# Mutations in a nanobody against a DUF5655 domain-containing protein

The nanobody covered a largely helical surface of a DUF5655 domain-containing protein from Acidobacteriota, where acidic side chains lay among small nonpolar and aromatic ones.

Target sequence: MKRARPKLHKISEEMKAWSVALADEVASWPQVKFRPMFGFLGAYRANKIFAALPRTRTMDPPNSVAFKLPMENKRLRAKAQSDKRIHFADMARASWLTFVMHSDADVNPALEWLGRAYEAAASQKKK

Starting nanobody: QVQLQESGGGLVQAGGSLRLSCAASGNPISSIGIGWYRQAPGKEREFVAAIYRKGTTLYADSVKGRFTISRDNAKNTVYLQMNSLKPEDTAVYYCASVRFRYWGQGTQVTVSS

A model of the two together, with the target as the first chain:
Amino acid sequence: MKRARPKLHKISEEMKAWSVALADEVASWPQVKFRPMFGFLGAYRANKIFAALPRTRTMDPPNSVAFKLPMENKRLRAKAQSDKRIHFADMARASWLTFVMHSDADVNPALEWLGRAYEAAASQKKK
Amino acid sequence: QVQLQESGGGLVQAGGSLRLSCAASGNPISSIGIGWYRQAPGKEREFVAAIYRKGTTLYADSVKGRFTISRDNAKNTVYLQMNSLKPEDTAVYYCASVRFRYWGQGTQVTVSS
Repeated sequence: MKRARPKLHKISEEMKAWSVALADEVASWPQVKFRPMFGFLGAYRANKIFAALPRTRTMDPPNSVAFKLPMENKRLRAKAQSDKRIHFADMARASWLTFVMHSDADVNPALEWLGRAYEAAASQKKK
Repeated sequence: QVQLQESGGGLVQAGGSLRLSCAASGNPISSIGIGWYRQAPGKEREFVAAIYRKGTTLYADSVKGRFTISRDNAKNTVYLQMNSLKPEDTAVYYCASVRFRYWGQGTQVTVSS
């Protein structure tokens, strides 16, 4: 039996529009591919996942996107902690963070965080 | 990097209109999302409007219904049509890529009452 997880709410039309704008921009970034997940679209750079964008479901909090930052990058994680729109996921002590969208004005800041996650994905190929 | 140049600012009375231009050099304007931002003296720079690669447009709540962002791929230019201008719209206006926000000199818009 799995531990309790945050509830996944049905995506709002507003969040769907934001996810489309984000996905369209991210699709132009070199080596990016999308793979479907339950309720979400996984964004990969060279087979490394760096983001999850709502497709039919939202995260908790609602209207959020998830992105991956390395735990060892103290400067970048400190920058994330200073951004009030970023929420640390309770169930993951790993590198995943969420960005909460409240208005159209949040799309470009969200893209900046997705870009940082995308660049971080390039820095590693340990296996 | 993409080079973006703002133009079209000026002095206008409240209720008037202006059209700002954001001309790109190097890369096609259609291959990147472009945003307009503004900064009034003593305030933080704030989002105004954006147009994304596939034509989706988004606006700050304070300008919805008054401002329209558009793109002319043949001229490699993004426009911001500003109607029903208010003194509160007075600011330096900047355009930038939505992902890489490299700031130029901007163009001054001054709305007098």

Residues were numbered sequentially along each chain, without an antibody numbering scheme. On the target, the site ran from around Ala21 to Trp29 and from Asp104 to Glu119. All structures and binding outcomes were computed, and no affinity was measured. Each mutant of the binder was made from the running best, initially the starting nanobody, and compared with it.

## V98E

Val98 in CDR3 lay against the target's Glu25, Asn108 and Leu111. Following V98E, the complex was predicted to be much less stable, and no reliable pose emerged. Glutamate probably brought an unwelcome negative charge next to Glu25.

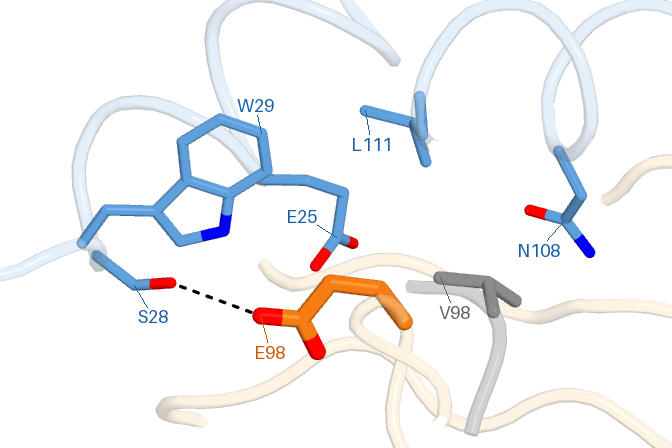
V98E near target Glu25, Asn108 and Leu111, with the old side chain gray, the new one orange and target residues blue. Each close-up shows one of several predicted models, with close polar atoms joined by dashes; the discussion ignores those that don't recur across predictions.

## K54S

Lys54 in CDR2 rested on the target's Asp24. Variant K54S showed a loss in predicted affinity. Its placement was uncertain, but serine may have been too short to cover Asp24.

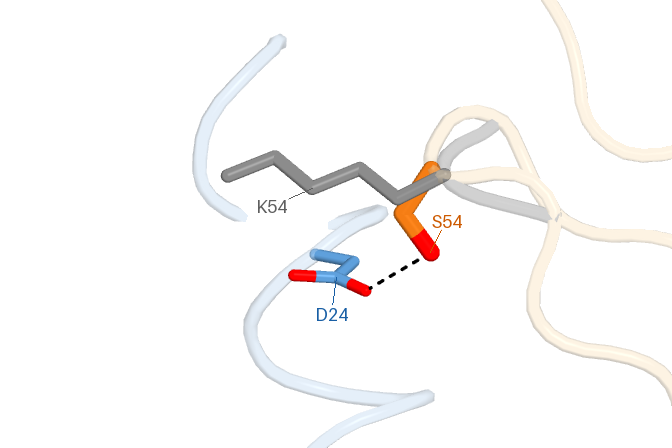
K54S beside target Asp24.

## R99G

Arg99 in CDR3 contacted the target's Trp29 and Tyr118 and formed a salt bridge with Glu119. Carrying R99G, the binder was expected to attach far less firmly. It had no dependable pose, presumably because glycine could supply neither the packing nor the charge.

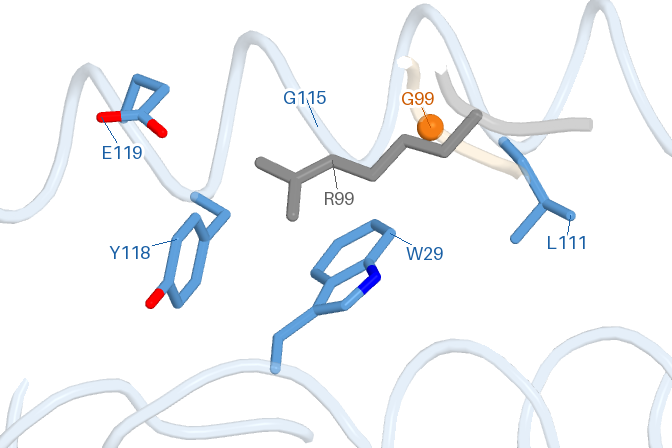
R99G with target Trp29, Tyr118 and Glu119.

## Y52W

Tyr52 in CDR2 packed against the target's Ala21, Glu25 and Val107 and hydrogen-bonded to Asn108. The predicted binding outlook for Y52W was strongly negative, with no clear binding mode. Tryptophan is bulkier and lacks the hydroxyl, so it probably fitted poorly.

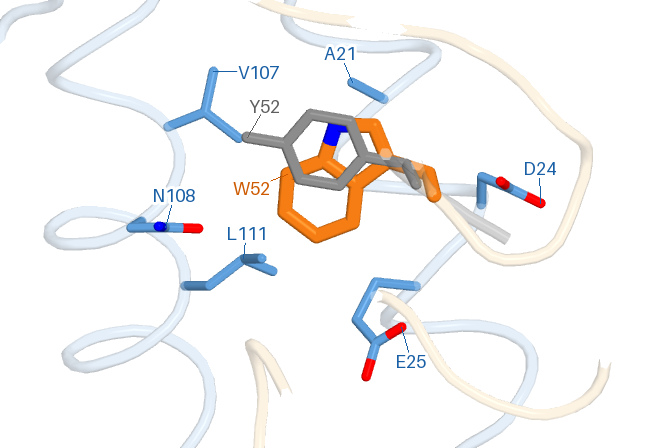
Y52W among target Ala21, Glu25, Val107 and Asn108.

## G33A, K54T and R99L

The backbone of Gly33 in CDR1 hydrogen-bonded to the target's Glu25, while Lys54 touched Asp24 and Arg99 paired with Glu119. Adding G33A, K54T and R99L was predicted to make binding much weaker. The pose was unresolved and no mutation was isolated, although leucine could not have kept the salt bridge.

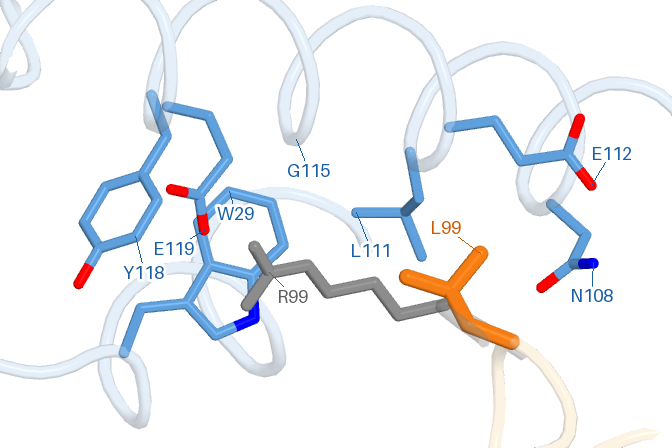
R99L with target Trp29, Tyr118 and Glu119.

## I32L

Ile32 in CDR1 only grazed the target's Glu25. For I32L, the computed binding verdict was unfavorable, and the binder could not be placed reliably. So marginal a contact did not explain the result.

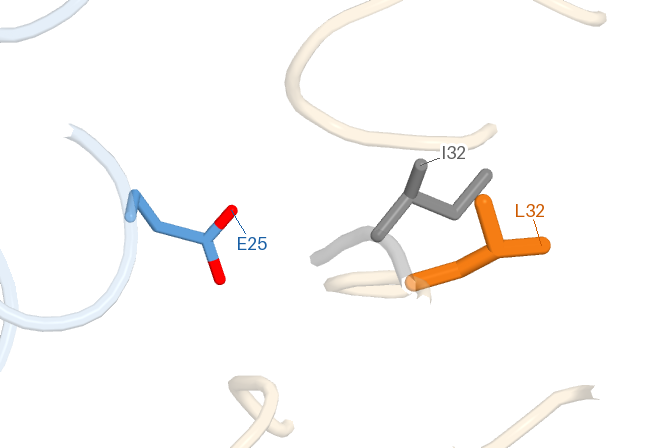
I32L near target Glu25.

## T57I

Thr57 in CDR2 made no persistent contact with the target. Following T57I, the modelled complex was less stable and its geometry uncertain. The contacts offered no explanation.

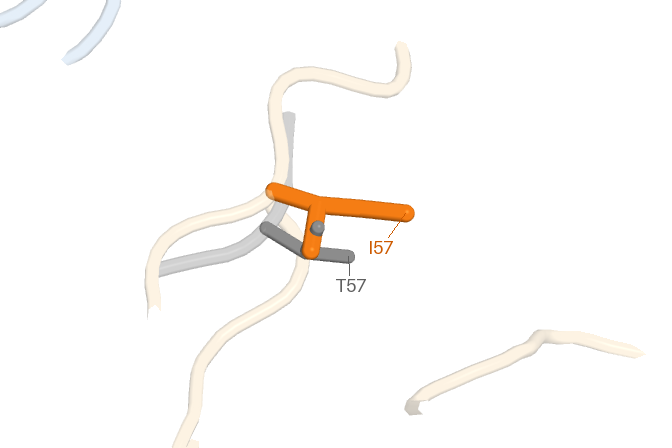
T57I, with no target residue close enough to be drawn.

## Y52I

Tyr52 spanned the target's Ala21, Glu25, Val107 and Asn108. Variant Y52I showed a large loss in predicted affinity and no settled pose. With both a larger and a smaller replacement faring badly, tyrosine's shape and hydroxyl appeared to matter.

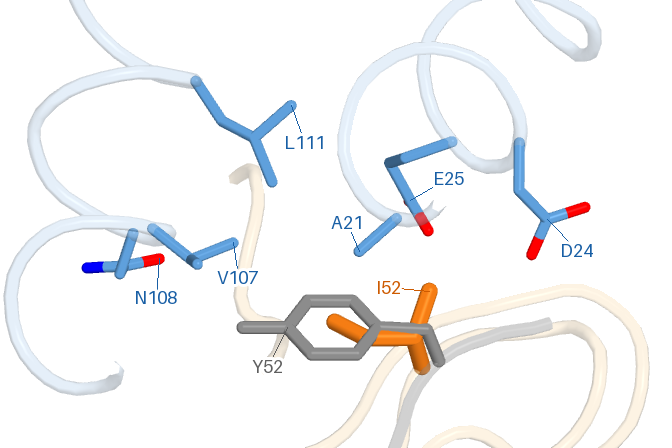
Y52I among target Ala21, Glu25, Val107 and Asn108.

## Y52R, L58K and V98L

Tyr52 and Val98 both contacted the target's Glu25 and Asn108, and Leu58 in CDR2 lay on Asp104 and Val107. Carrying Y52R, L58K and V98L, the binder was expected to attach much less firmly. No trustworthy pose resulted. Losing Tyr52 may have sufficed, but the effects could not be separated.

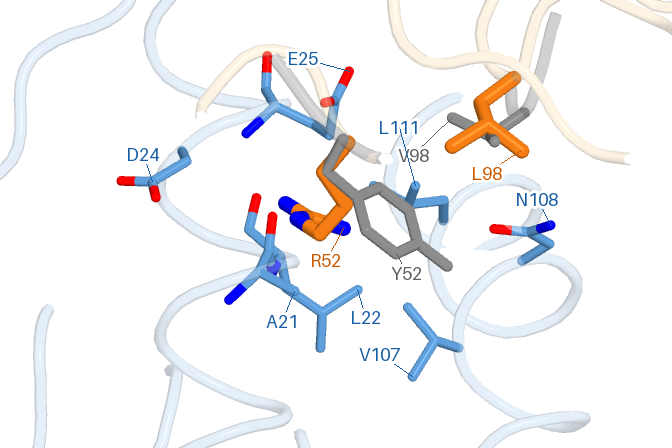
Y52R and V98L, laid onto the earlier design's pose, near target Glu25, Asn108 and Leu111.

## L58I

Leu58 touched the target's Asp104 and Val107. The predicted outlook for L58I was strongly negative, and the binder's position was poorly defined. Branching closer to the backbone may have spoiled the fit.

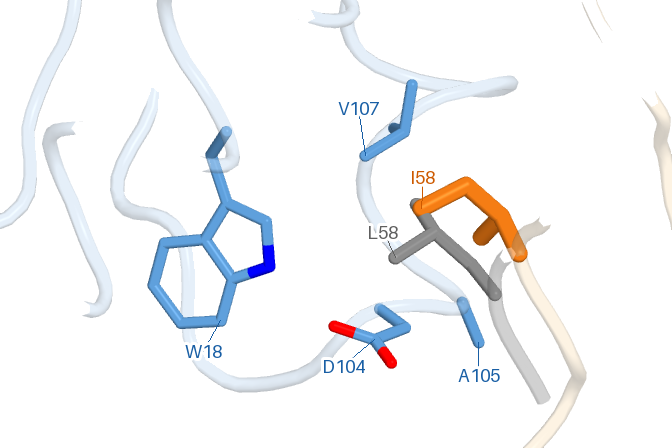
L58I beside target Asp104 and Val107.

## R53G

Arg53 in CDR2 packed against the target's Glu25 and Ser28 and hydrogen-bonded to the Asp24 backbone and, through its own backbone, to Glu25. Introducing R53G was predicted to make binding much tighter, and this mutant became the running best.

Gly53 kept only the backbone bond to Glu25. The binder's Ser31 gained a backbone bond to the target's Ser28, and Tyr52 extended its packing to Asp24 and Leu111, while Tyr59 lost a backbone bond to Asp104. Glycine may have let the loops settle differently against the helix.

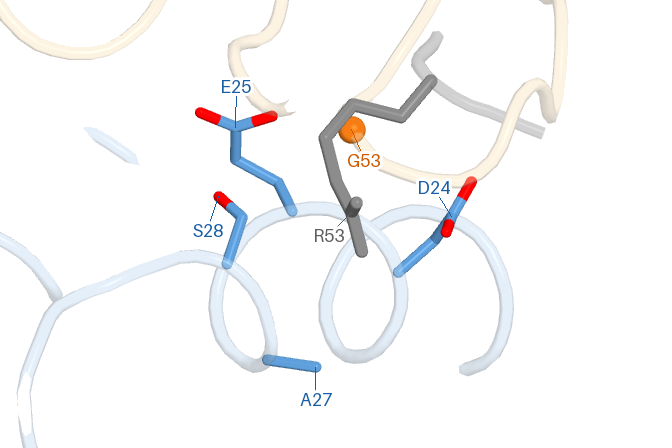
R53G with target Asp24, Glu25 and Ser28.

## L58F

Leu58 again lay on the target's Asp104 and Val107. For L58F, the computed verdict was highly unfavorable. Phe58 additionally reached the target's Ala17, Trp18 and Ala21, and Val98 gained a backbone bond to Asn108. However, Tyr52 lost its Asn108 bond and Asp24 packing, and Ser31 lost its Ser28 bond. The ring probably bought local contacts by displacing more valuable ones.

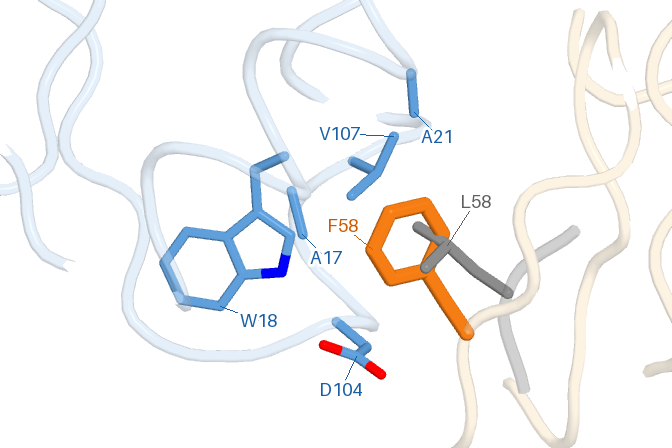
L58F among target Ala17, Trp18, Ala21, Asp104 and Val107.

## A50S

Ala50 in CDR2 barely reached the target's Asn108. Following A50S, the complex was predicted to be more stable, and the mutation joined R53G in the running best. Ser50 hydrogen-bonded to Asn108, apparently supplying a polar partner with little added bulk.

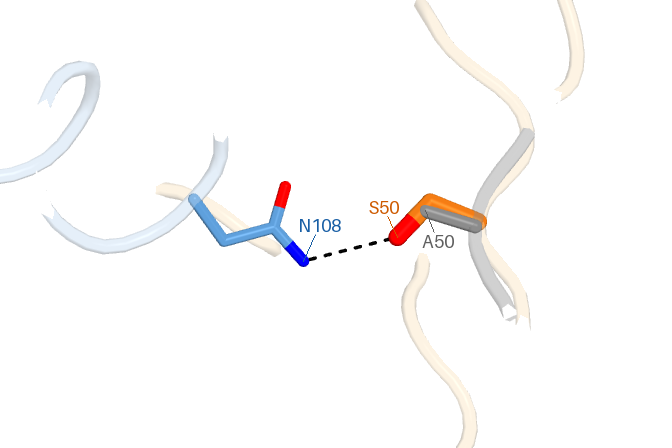
A50S beside target Asn108.

## V98E

Val98 still contacted the target's Glu25, Asn108 and Leu111. In this background, V98E showed a large loss in predicted affinity. Glu98 packed only against Glu25, consistent with a charge ill suited to this acidic and nonpolar spot. The binder's Gly53 and Tyr59 gained backbone bonds, but Ser31 and Ser50 lost their bonds and Tyr52 left the target's Val107.

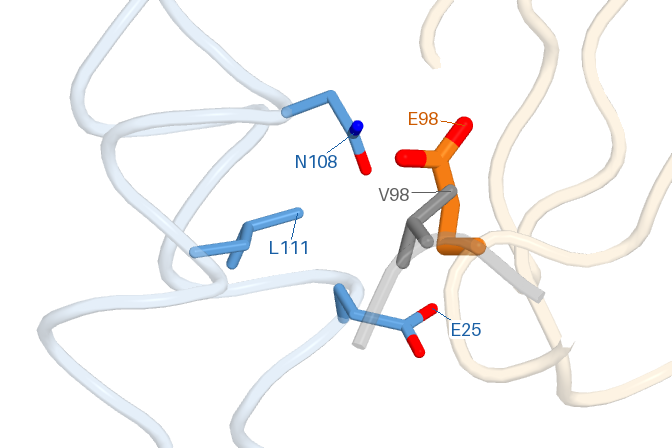
V98E with target Glu25, Asn108 and Leu111.

## G53R

Gly53 made one backbone bond to the target's Glu25. Carrying G53R, the binder was expected to attach about as firmly, and Gly53 was retained. Arginine recovered its former contacts and added a bond to the target's Ser28, while the changes at binder Ser31, Tyr52 and Tyr59 were reversed. The two arrangements seemed comparable with Ser50 present, so glycine's advantage probably depended on context.

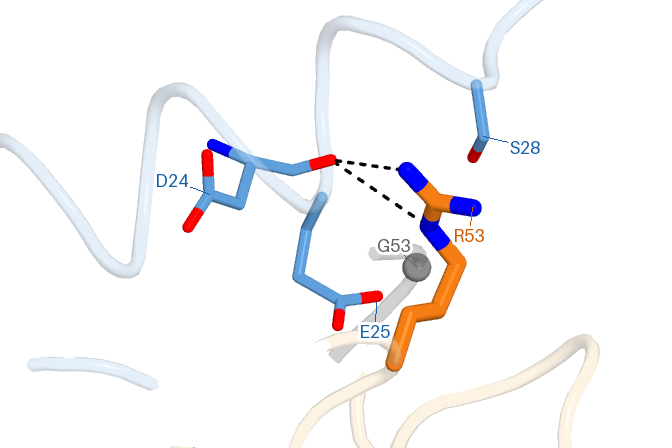
G53R with target Asp24, Glu25 and Ser28.

## S50Q, Y52W and T56S

Ser50 and Tyr52 both bonded to the target's Asn108, while Thr56 in CDR2 packed on Ala21 and Asp24 and hydrogen-bonded to the latter. The predicted outlook for S50Q, Y52W and T56S was strongly negative, with no credible pose. Y52W had been damaging alone, and glutamine may have added crowding.

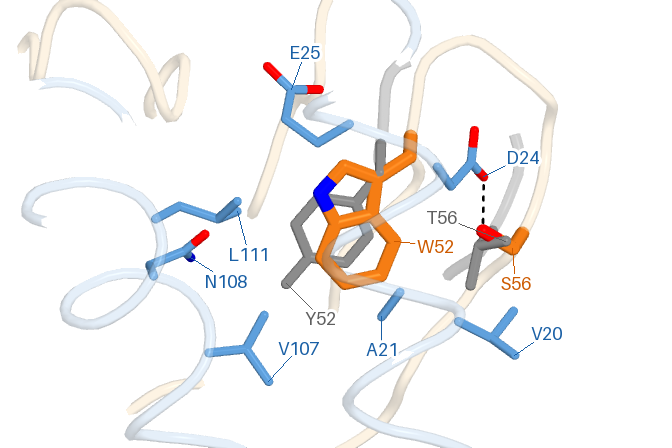
Y52W and T56S near target Ala21, Asp24 and Asn108.

## S31D, S50G and T56S

Ser31 in CDR1 made a backbone bond to the target's Ser28, Ser50 bonded to Asn108, and Thr56 contacted Ala21 and Asp24. Adding S31D, S50G and T56S was predicted to make binding much weaker.

Asp31 kept the backbone bond, but Gly50 lost Asn108, and Ser56 held Asp24 while losing Ala21. The binder's Arg101 also came near the like-charged Arg116 of the target. Removing the hydroxyl at 50 and the methyl at 56 may both have contributed.

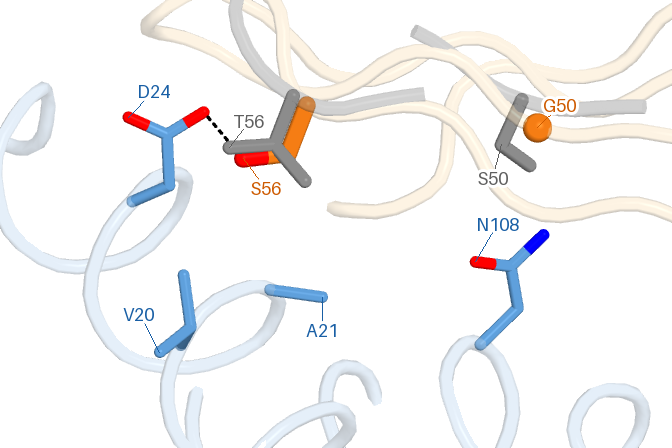
T56S and S50G with target Ala21, Asp24 and Asn108.

## K54Y, L58R and R101I

Lys54 packed on the target's Asp24 and made a backbone bond to it, Leu58 now touched Ala21 and Val107, and Arg101 in CDR3 formed a salt bridge with Glu112. For K54Y, L58R and R101I, the computed verdict was favorable, and all three entered the running best.

Tyr54 kept both Asp24 contacts and spread onto the target's Ala27 and Ser28. Arg58 packed on Ala21 and formed a salt bridge with Asp104, whereas Ile101 merely brushed Glu112. The new packing and ion pair plausibly outweighed the lost bridge, but no mutation could be credited individually.

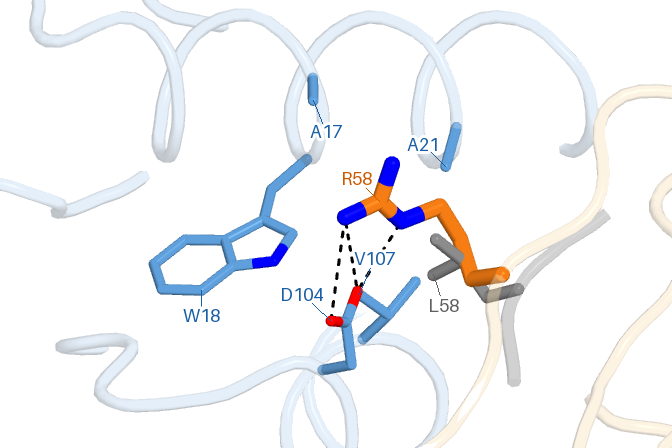
L58R with target Ala21, Asp104 and Val107.

## The best design

The best design carried A50S, R53G, K54Y, L58R and R101I. It was predicted to bind far better than the starting nanobody, with a confidently modelled interface.

Final nanobody: QVQLQESGGGLVQAGGSLRLSCAASGNPISSIGIGWYRQAPGKEREFVASIYGYGTTRYADSVKGRFTISRDNAKNTVYLQMNSLKPEDTAVYYCASVRFIYWGQGTQVTVSS

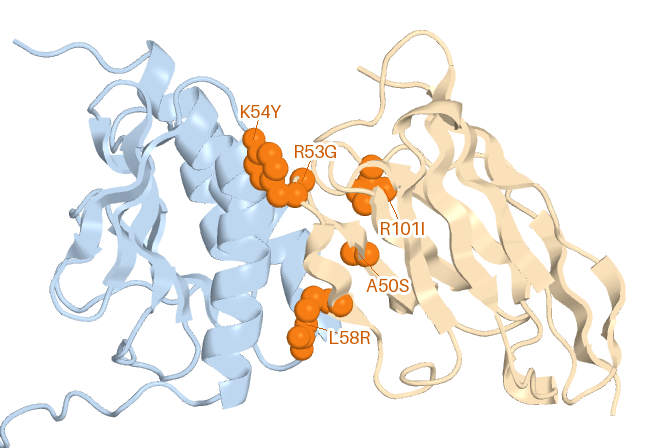
The final complex, with the target pale blue, the binder pale orange and side chains differing from the start as orange spheres.

## What the predictions favored

The predictions favored a CDR2 fitted closely against the target's Ala21, Asp24 and Glu25, with hydrogen bonds from binder Tyr37, Ser50 and Tyr52 converging on the target's Asn108. On the binder, they pointed to a small hydroxyl side chain at 50, tyrosine at 52, a long or aromatic side chain at 54, and threonine at 56. Glycine suited 53, although arginine was comparable alongside Ser50.

The best design met the target's Asp104 and Glu119 with Arg58 and Arg99, though Arg58 was tested only in combination. A compact nonpolar residue suited position 98, while the bridge from position 101 to the target's Glu112 appeared dispensable in the final combination.

The predictions argued against replacing Tyr52, removing the side chain at 99, placing an acid at 98, shortening 54 to serine, or putting isoleucine or phenylalanine at 58. Even I32L and T57I, at positions with little or no target contact, carried a predicted cost.